# Tuning a minibinder against Hcp

The target is Hcp from Edaphobacter aggregans, a secreted protein of the type VI secretion system. Its binding site combines a helical patch rich in aromatic residues with a neighbouring strand and nearby loops.

Target sequence: MAVQIYATVTGAKQGAFKGEATQKGREKMLPVVGFSYGVIVPHDIASGQASGRRQHQPVVFSKEWGASSPQFYTAAYTNEVLTTVLFSFFSLDKTGVQQLSHTIKLTNASIASVKQSVALPQSGGPIIDSRELQEISLTFQKIDINIPNGSEAIDDWSAIT

Starting binder, 84 residues: GKYIIDENTTENFDLNGEEDEELFKGLDPEVKKVFKEKLKEMLKQQLKIFRKVKKEKPSLLGLEVDATVDKENNLLISETHPHS

Backbone model:
Amino acid sequence: MAVQIYATVTGAKQGAFKGEATQKGREKMLPVVGFSYGVIVPHDIASGQASGRRQHQPVVFSKEWGASSPQFYTAAYTNEVLTTVLFSFFSLDKTGVQQLSHTIKLTNASIASVKQSVALPQSGGPIIDSRELQEISLTFQKIDINIPNGSEAIDDWSAIT
Amino acid sequence: GKYIIDENTTENFDLNGEEDEELFKGLDPEVKKVFKEKLKEMLKQQLKIFRKVKKEKPSLLGLEVDATVDKENNLLISETHPHS
């Protein structure tokens, strides 16, 4: 089932990041073309029991170069806190209508890295427009994973200290 | 390759030096031409960002922009390092 992902980013200094989506109703959002996130839970191999604190990996996402791309570099160079980063995941329901499947919200995120790439199209050659991508890696104080039907997972580092 | 952007840097990036040719070594000539133009555009973007940030953060002295071509022949800005 195809998934469409959009990010909505608000920085403590720059405010709402510029939208890049062309789909009506999502003009203030950033189309996301790659997304990954994970948690590592260390275990004692001998006992099979958890042996340390869970480790949330940085959220890594990719987007095409656009109006917000300089804002991510500015945030990196100024150590700007991204007060919210909301990832909205859309999928088709049984009738073929797009519905919000779930969200992942980061609170007080910081940029761990920003990378930029130009890839040749599959056919290669200089006359074909190359795809220009930006990859952003974020650490965060709090993550909130929510499914609109009532399931929710929250982890907040500020509450643990 | 490493590219330094500071207060003396201009938009006239000339990517025809020996170290620039080494960065693009082994690429088809038409790909090299495209990637040189793209790298110039990327460096101009970083210069614009540097100038804007320096107005708000005068202690920023420069940016080191690390560019590479990976094993899959993608042009990357793999890291940028602000210097104070």

Every structure and every verdict on binding here comes from computation, not experiment. The binder meets the target mainly through its second helix (helix 2) and third strand (strand 3). Each step makes changes to the template, meaning the best binder so far, and is judged against it.

## Step 1: p.Glu30Asp/p.Val31Ile

Problem: In helix 2, Glu30 has no lasting contact with the target, and Val31 only grazes target Leu120. Would p.Glu30Asp/p.Val31Ile help or hurt the interaction?

Solution: Neither, really, by prediction, so the template stays. Asp30 finds no partner either, and Ile31 brushes target Pro121. These conservative swaps at the rim probably alter too little to matter.

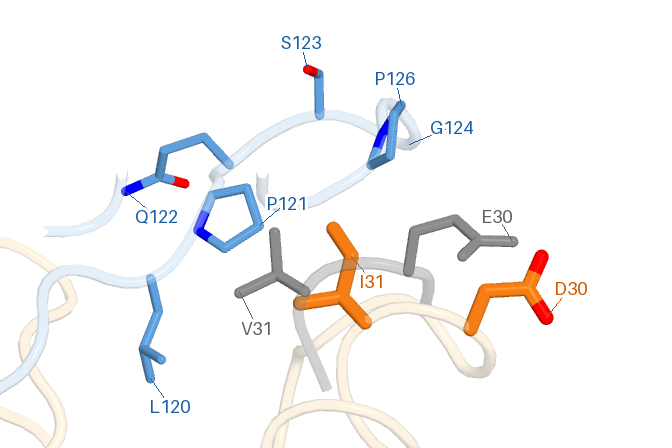
The p.Val31Ile/p.Glu30Asp changes, with old side chains in gray, new ones in orange, and target residues including Leu120, Pro121 and Gly124 in blue. In every panel, a dashed line is a polar contact in that particular model; some don't hold up in repeat predictions, and the text doesn't count them.

## Step 2: p.Gln46Trp/p.Thr80Ser

Problem: Gln46 in helix 2 rests on target Tyr73 and hydrogen-bonds to target Tyr77. Thr80 in strand 3 both touches and hydrogen-bonds to that same Tyr77. Is p.Gln46Trp/p.Thr80Ser worth making?

Solution: Probably not; binding is predicted to fall sharply. The model finds no reliable placement for the binder, so there are no new contacts to read. Tryptophan may crowd the tyrosines, while serine lacks threonine's methyl group for packing; either could be responsible.

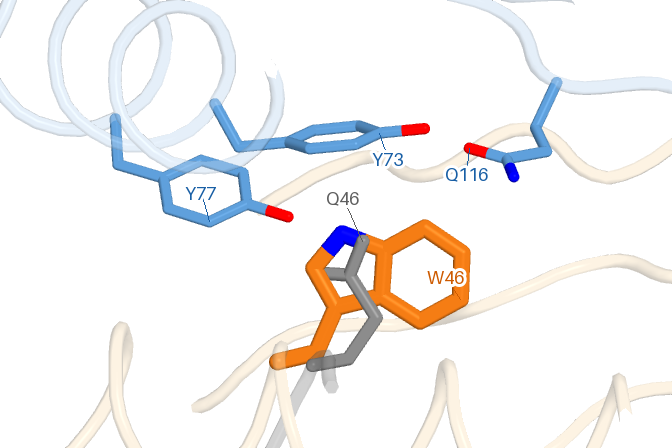
The p.Gln46Trp change beside target Tyr73, Tyr77 and Gln116.

## Step 3: p.Lys38Gln/p.Gln46His

Problem: Lys38 in helix 2 lies against target Val118, and Gln46 engages the two target tyrosines. Is the binder worse than the template after p.Lys38Gln/p.Gln46His?

Solution: No, it is predicted to bind about the same, and the template stays. Gln38 keeps the Val118 contact. His46 still rests on target Tyr73, but its hydrogen bond goes to target Gln116. Binder Val53 also reaches target Tyr77, and binder Asn73 gains a backbone hydrogen bond with target Leu120. Histidine may substitute for glutamine because it too is polar and moderate in size.

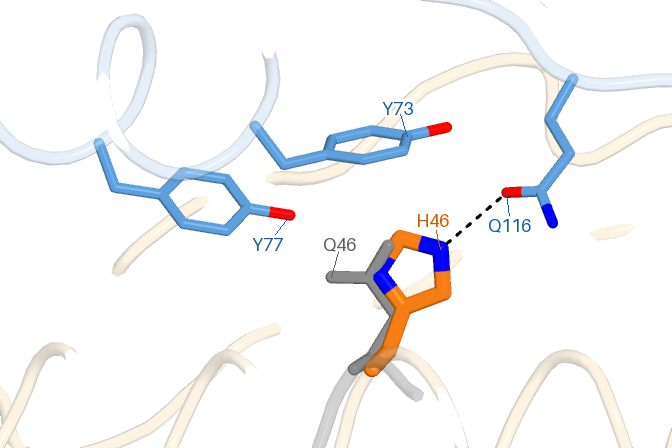
The p.Gln46His change with target Tyr73, Tyr77 and Gln116.

## Step 4: p.Phe35His/p.Gln46Gly

Problem: Phe35 in helix 2 covers target Val118 and Leu120, while Gln46 spans target Tyr73 and Tyr77. Does p.Phe35His/p.Gln46Gly leave affinity intact?

Solution: No, predicted affinity drops steeply. No trustworthy complex emerges. Histidine is plausibly too polar for the hydrophobic patch, and glycine both removes a contacting side chain and tends to loosen helices.

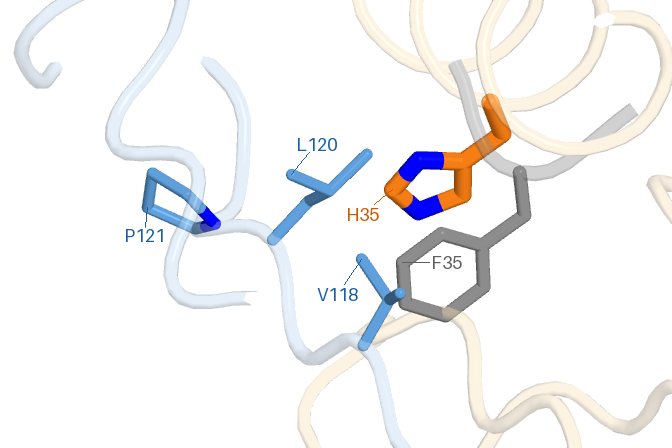
The p.Phe35His change near target Val118, Leu120 and Pro121.

## Step 5: p.Glu30Arg/p.Leu63Ile

Problem: Glu30 has no regular target partner, and Leu63, in the binder's second strand, leans on target Tyr77. Would p.Glu30Arg/p.Leu63Ile help or hurt?

Solution: Hurt, according to the prediction. Arg30 remains unengaged and Ile63 still meets target Tyr77, so the contacts do not explain the loss.

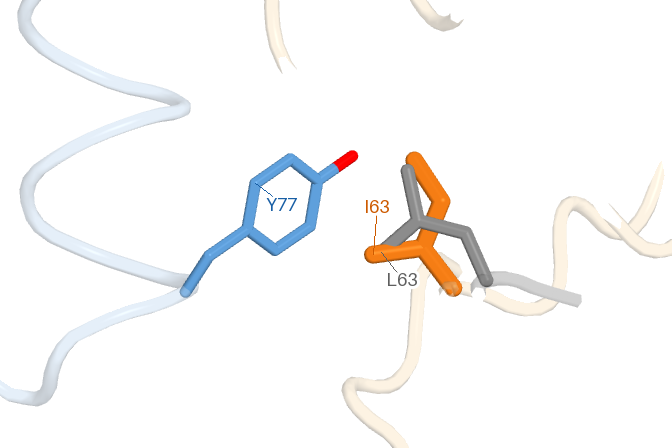
The p.Leu63Ile change next to target Tyr77.

## Step 6: p.Glu30Ser/p.Pro82Ala

Problem: Pro82, toward the end of strand 3, sits against target Tyr77, whereas Glu30 holds nothing on the target. Is p.Glu30Ser/p.Pro82Ala worth it?

Solution: Probably, yes. A gain in binding is predicted, and this variant becomes the template. Ser30 skims target Gly124, and Ala82 retains the Tyr77 contact. Binder Asn73 adds a backbone hydrogen bond with target Leu120, while binder Met42 leaves target Val118. Removing proline may relax the strand, though neither change is tested alone.

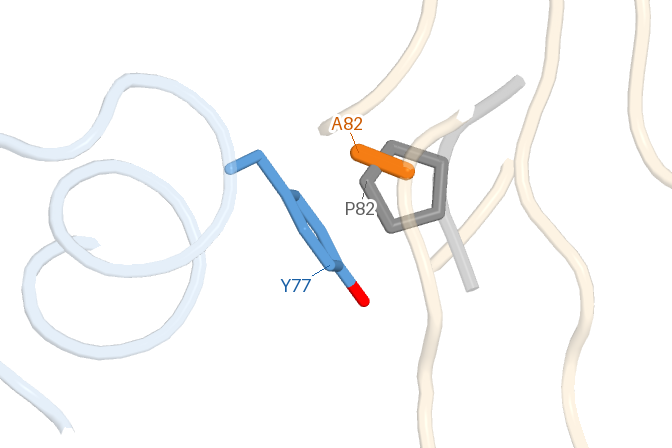
The p.Pro82Ala change next to target Tyr77.

## Step 7: p.Phe35Ile/p.Ile77Asn

Problem: Phe35 now rests on target Leu120. Ile77 in strand 3 touches target Gln116 and shares a backbone hydrogen bond with it. Is the binder worse than the template after p.Phe35Ile/p.Ile77Asn?

Solution: Yes, it is predicted to bind far worse. Its position on the target becomes uncertain. Losing an aromatic ring and making a strand residue polar may together remove too much hydrophobic packing.

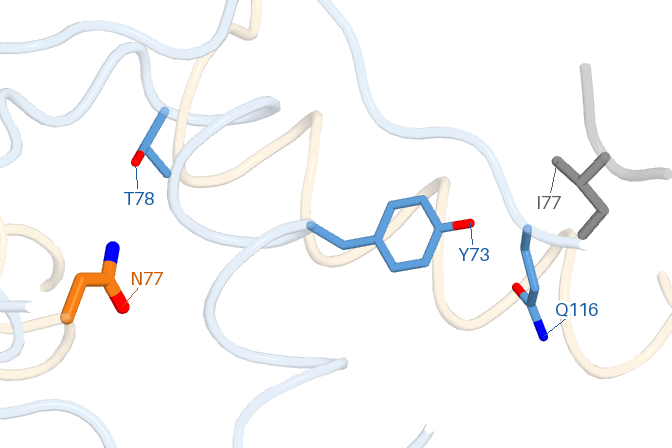
The p.Ile77Asn change, overlaid on the template's pose, with target Tyr73, Thr78 and Gln116.

## Step 8: p.Gln46Ile/p.Ala82Leu

Problem: Gln46 contacts target Tyr73 and hydrogen-bonds to target Tyr77, which binder Ala82 also touches. Does affinity survive p.Gln46Ile/p.Ala82Leu intact?

Solution: No, a large drop is predicted. The model cannot settle on a bound arrangement. Isoleucine's side chain cannot hydrogen-bond, and leucine may be too bulky at position 82, so both changes could disturb the fit around target Tyr77.

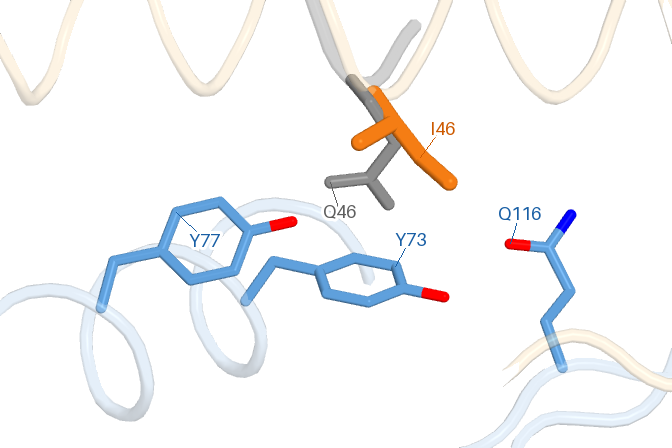
The p.Gln46Ile change among target Tyr73, Tyr77 and Gln116.

## Step 9: p.Gln46Tyr/p.Ala82Gln

Problem: Gln46 and Ala82 again start out against target Tyr77, with Gln46 also on target Tyr73. Would p.Gln46Tyr/p.Ala82Gln help or hurt the interaction?

Solution: Hurt, and badly, in the prediction. Again there is no dependable pose. Both new side chains can hydrogen-bond but are larger than those they replace, which suggests that space here is limited.

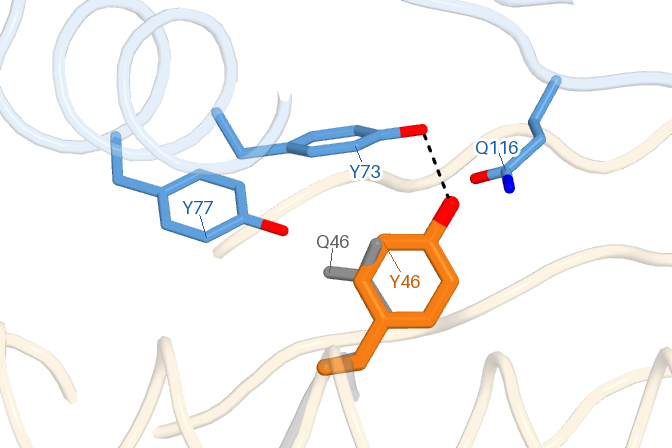
The p.Gln46Tyr change alongside target Tyr73, Tyr77 and Gln116.

## Step 10: p.Leu76Arg/p.Ala82Val

Problem: Along strand 3, Leu76 lies on target Ser117 and Ala82 on target Tyr77. Is p.Leu76Arg/p.Ala82Val worthwhile?

Solution: Probably not; much weaker binding is expected. The binder shifts on the target. Arg76 still meets Ser117, but Val82 loses steady contact, binder Thr80 lets go of target Tyr77, and binder Asn73 loses its bond to target Leu120. New contacts, from binder Val31 to Leu120 and binder Glu79 to both tyrosines, apparently do not compensate. Either larger side chain might unseat the strand.

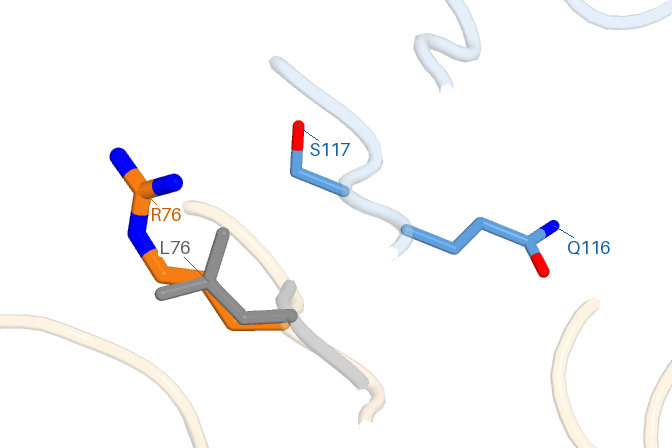
The p.Leu76Arg change by target Gln116 and Ser117.

## Step 11: p.Phe35Asn/p.Leu75Pro

Problem: Phe35 contacts target Leu120, and Leu75 in strand 3 shares a backbone hydrogen bond with target Val118. Does p.Phe35Asn/p.Leu75Pro make a worse binder than the template?

Solution: Yes, modelled binding is far worse. No convincing placement is found. Proline lacks a backbone amide hydrogen and probably disrupts strand pairing, while asparagine offers the target's leucine little hydrophobic surface.

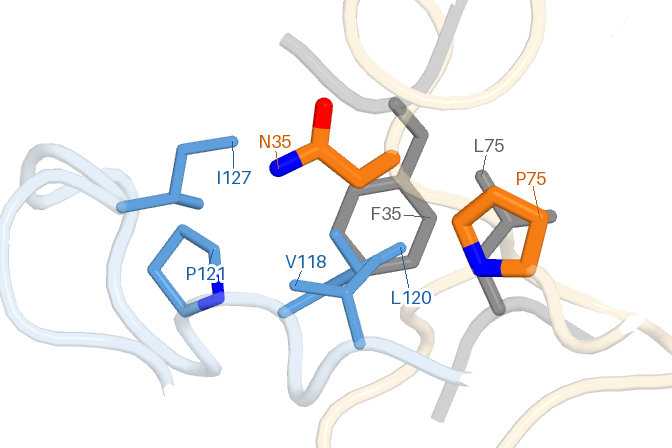
The p.Leu75Pro/p.Phe35Asn changes, overlaid on the template's pose, with target Val118, Leu120, Pro121 and Ile127.

## Step 12: p.Asn73Gly/p.Leu75Ile

Problem: Asn73, in the loop before strand 3, makes a backbone hydrogen bond with target Leu120, as binder Leu75 does with target Val118. Does p.Asn73Gly/p.Leu75Ile leave affinity intact?

Solution: No, computed affinity drops. Both new residues make only glancing contact. The strand pairing slips by one position: target Val118 now bonds to binder Leu76, and target Gln116 to binder Ser78 instead of Ile77. Binder Lys57 gains a hydrogen bond to the backbone of target Tyr77, but binder Thr80 loses its bond to that residue and Leu76 leaves target Ser117. These losses, or glycine's flexibility, may outweigh the gains.

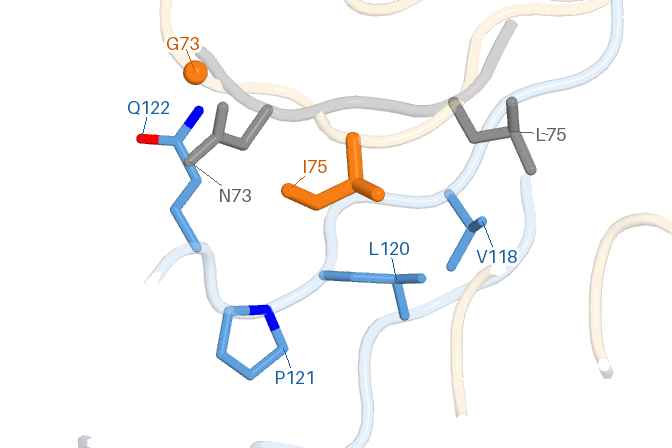
The p.Leu75Ile/p.Asn73Gly changes near target Val118, Leu120, Pro121 and Gln122.

## Step 13: p.Gln45Glu/p.Glu79Arg

Problem: Gln45 in helix 2 lies against target Trp65, and Glu79 in strand 3 has no persistent target contact. Would p.Gln45Glu/p.Glu79Arg help or hurt?

Solution: Help, the prediction says, and both changes enter the template. Glu45 stays on Trp65 and Arg79 gains no steady partner, so the contacts leave the improvement unexplained. The redistribution of charge may play a part.

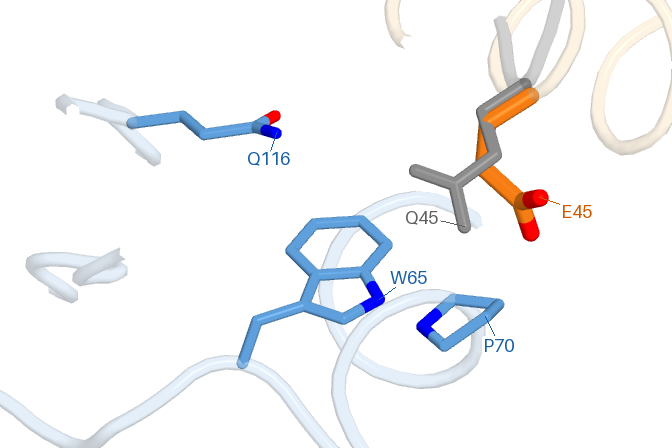
The p.Gln45Glu change with target Trp65, Pro70 and Gln116.

## Step 14: p.Leu76Phe/p.Ser78Ile

Problem: In strand 3, Leu76 rests on target Ser117, and Ser78 just reaches target Lys115. Is p.Leu76Phe/p.Ser78Ile worth making?

Solution: Probably, yes. Stronger binding is predicted, and the variant becomes the template. Phe76 takes over the backbone bond to target Val118 from binder Leu75. Ile78 takes over both the backbone bond and the packing with target Gln116 from binder Ile77. Binder Phe35 adds contacts with target Val118 and Pro121, and binder Lys57 bonds to the backbone of target Tyr77.

A similar slip accompanies a predicted loss in step 12, so the new pairing alone is not enough. These hydrophobic, strand-favoring side chains may support it better.

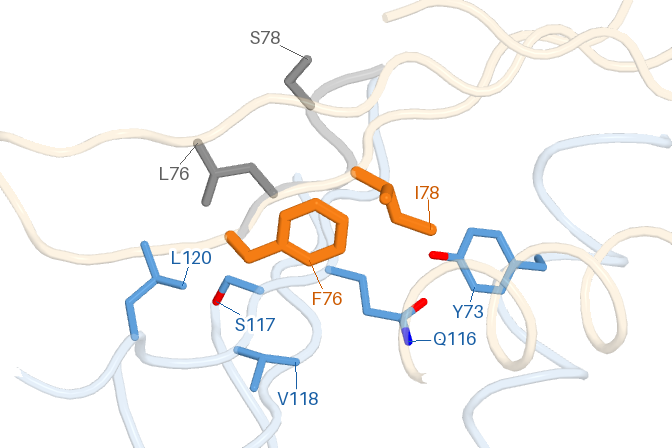
The p.Leu76Phe/p.Ser78Ile changes with target Tyr73, Gln116, Ser117, Val118 and Leu120.

## Step 15: p.Val34Ile/p.Leu63Ile

Problem: Val34 in helix 2 touches target Ile127, and Leu63 touches target Tyr77. Is the binder worse than the template after p.Val34Ile/p.Leu63Ile?

Solution: No, predicted binding is about the same, and the template stays. Each isoleucine keeps its predecessor's partner. This hints that p.Glu30Arg lies behind the loss in step 5, although the templates and accompanying changes differ.

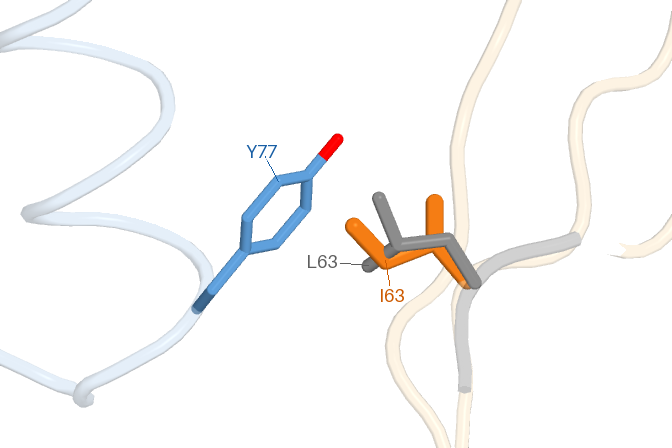
The p.Leu63Ile change beside target Tyr77.

## The final design

The best design comes from step 14 and carries p.Glu30Ser/p.Gln45Glu/p.Leu76Phe/p.Ser78Ile/p.Glu79Arg/p.Pro82Ala. It is predicted to bind far better than the starting binder, and its interface is modelled with confidence.

Final sequence: GKYIIDENTTENFDLNGEEDEELFKGLDPSVKKVFKEKLKEMLKEQLKIFRKVKKEKPSLLGLEVDATVDKENNLFIIRTHAHS

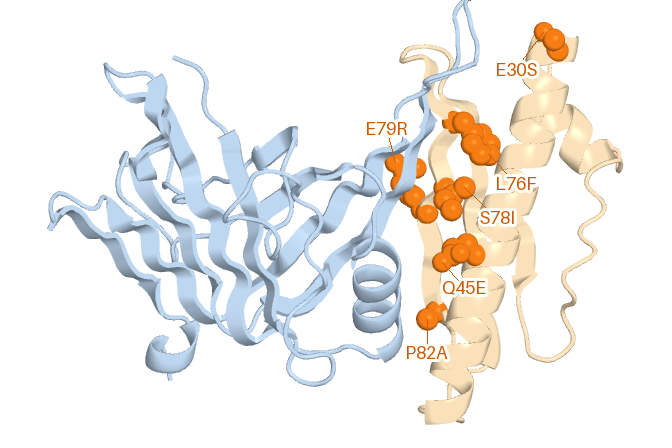
The whole final complex, with the target in pale blue, the binder in pale orange, and side chains that differ from the start as orange spheres.

## What this target wants

The predictions favor a binder that surrounds target Tyr77, with Gln46, Lys57 and Thr80 supplying hydrogen bonds and Ile49, Leu63 and Ala82 supplying packing. Position 46 appears to suit a medium-sized polar side chain, glutamine or histidine, and position 82 a small one. Nearby, binder Val53 covers target Thr74 and Thr78, and binder Glu45 lies on target Trp65.

They also favor a strand that pairs with the target's own: binder Asn74, Phe76 and Ile78 make backbone bonds with target Leu120, Val118 and Gln116, respectively, with large hydrophobic side chains at 76 and 78 doing well together. From helix 2, aromatic Phe35 covers target Val118, Leu120 and Pro121, and Lys38 forms a salt bridge with target Glu132, though glutamine is tolerated there in the starting binder.

The predictions disfavor tryptophan, tyrosine, isoleucine or glycine at binder position 46, valine, leucine or glutamine at 82, and the tested replacements of Phe35. They also caution against arginine at 30 or 76, glycine at 73, proline or isoleucine at 75, and asparagine at 77. Each of these changes comes paired with another, so the warnings are firmest where predicted losses recur, notably at positions 35, 46 and 82.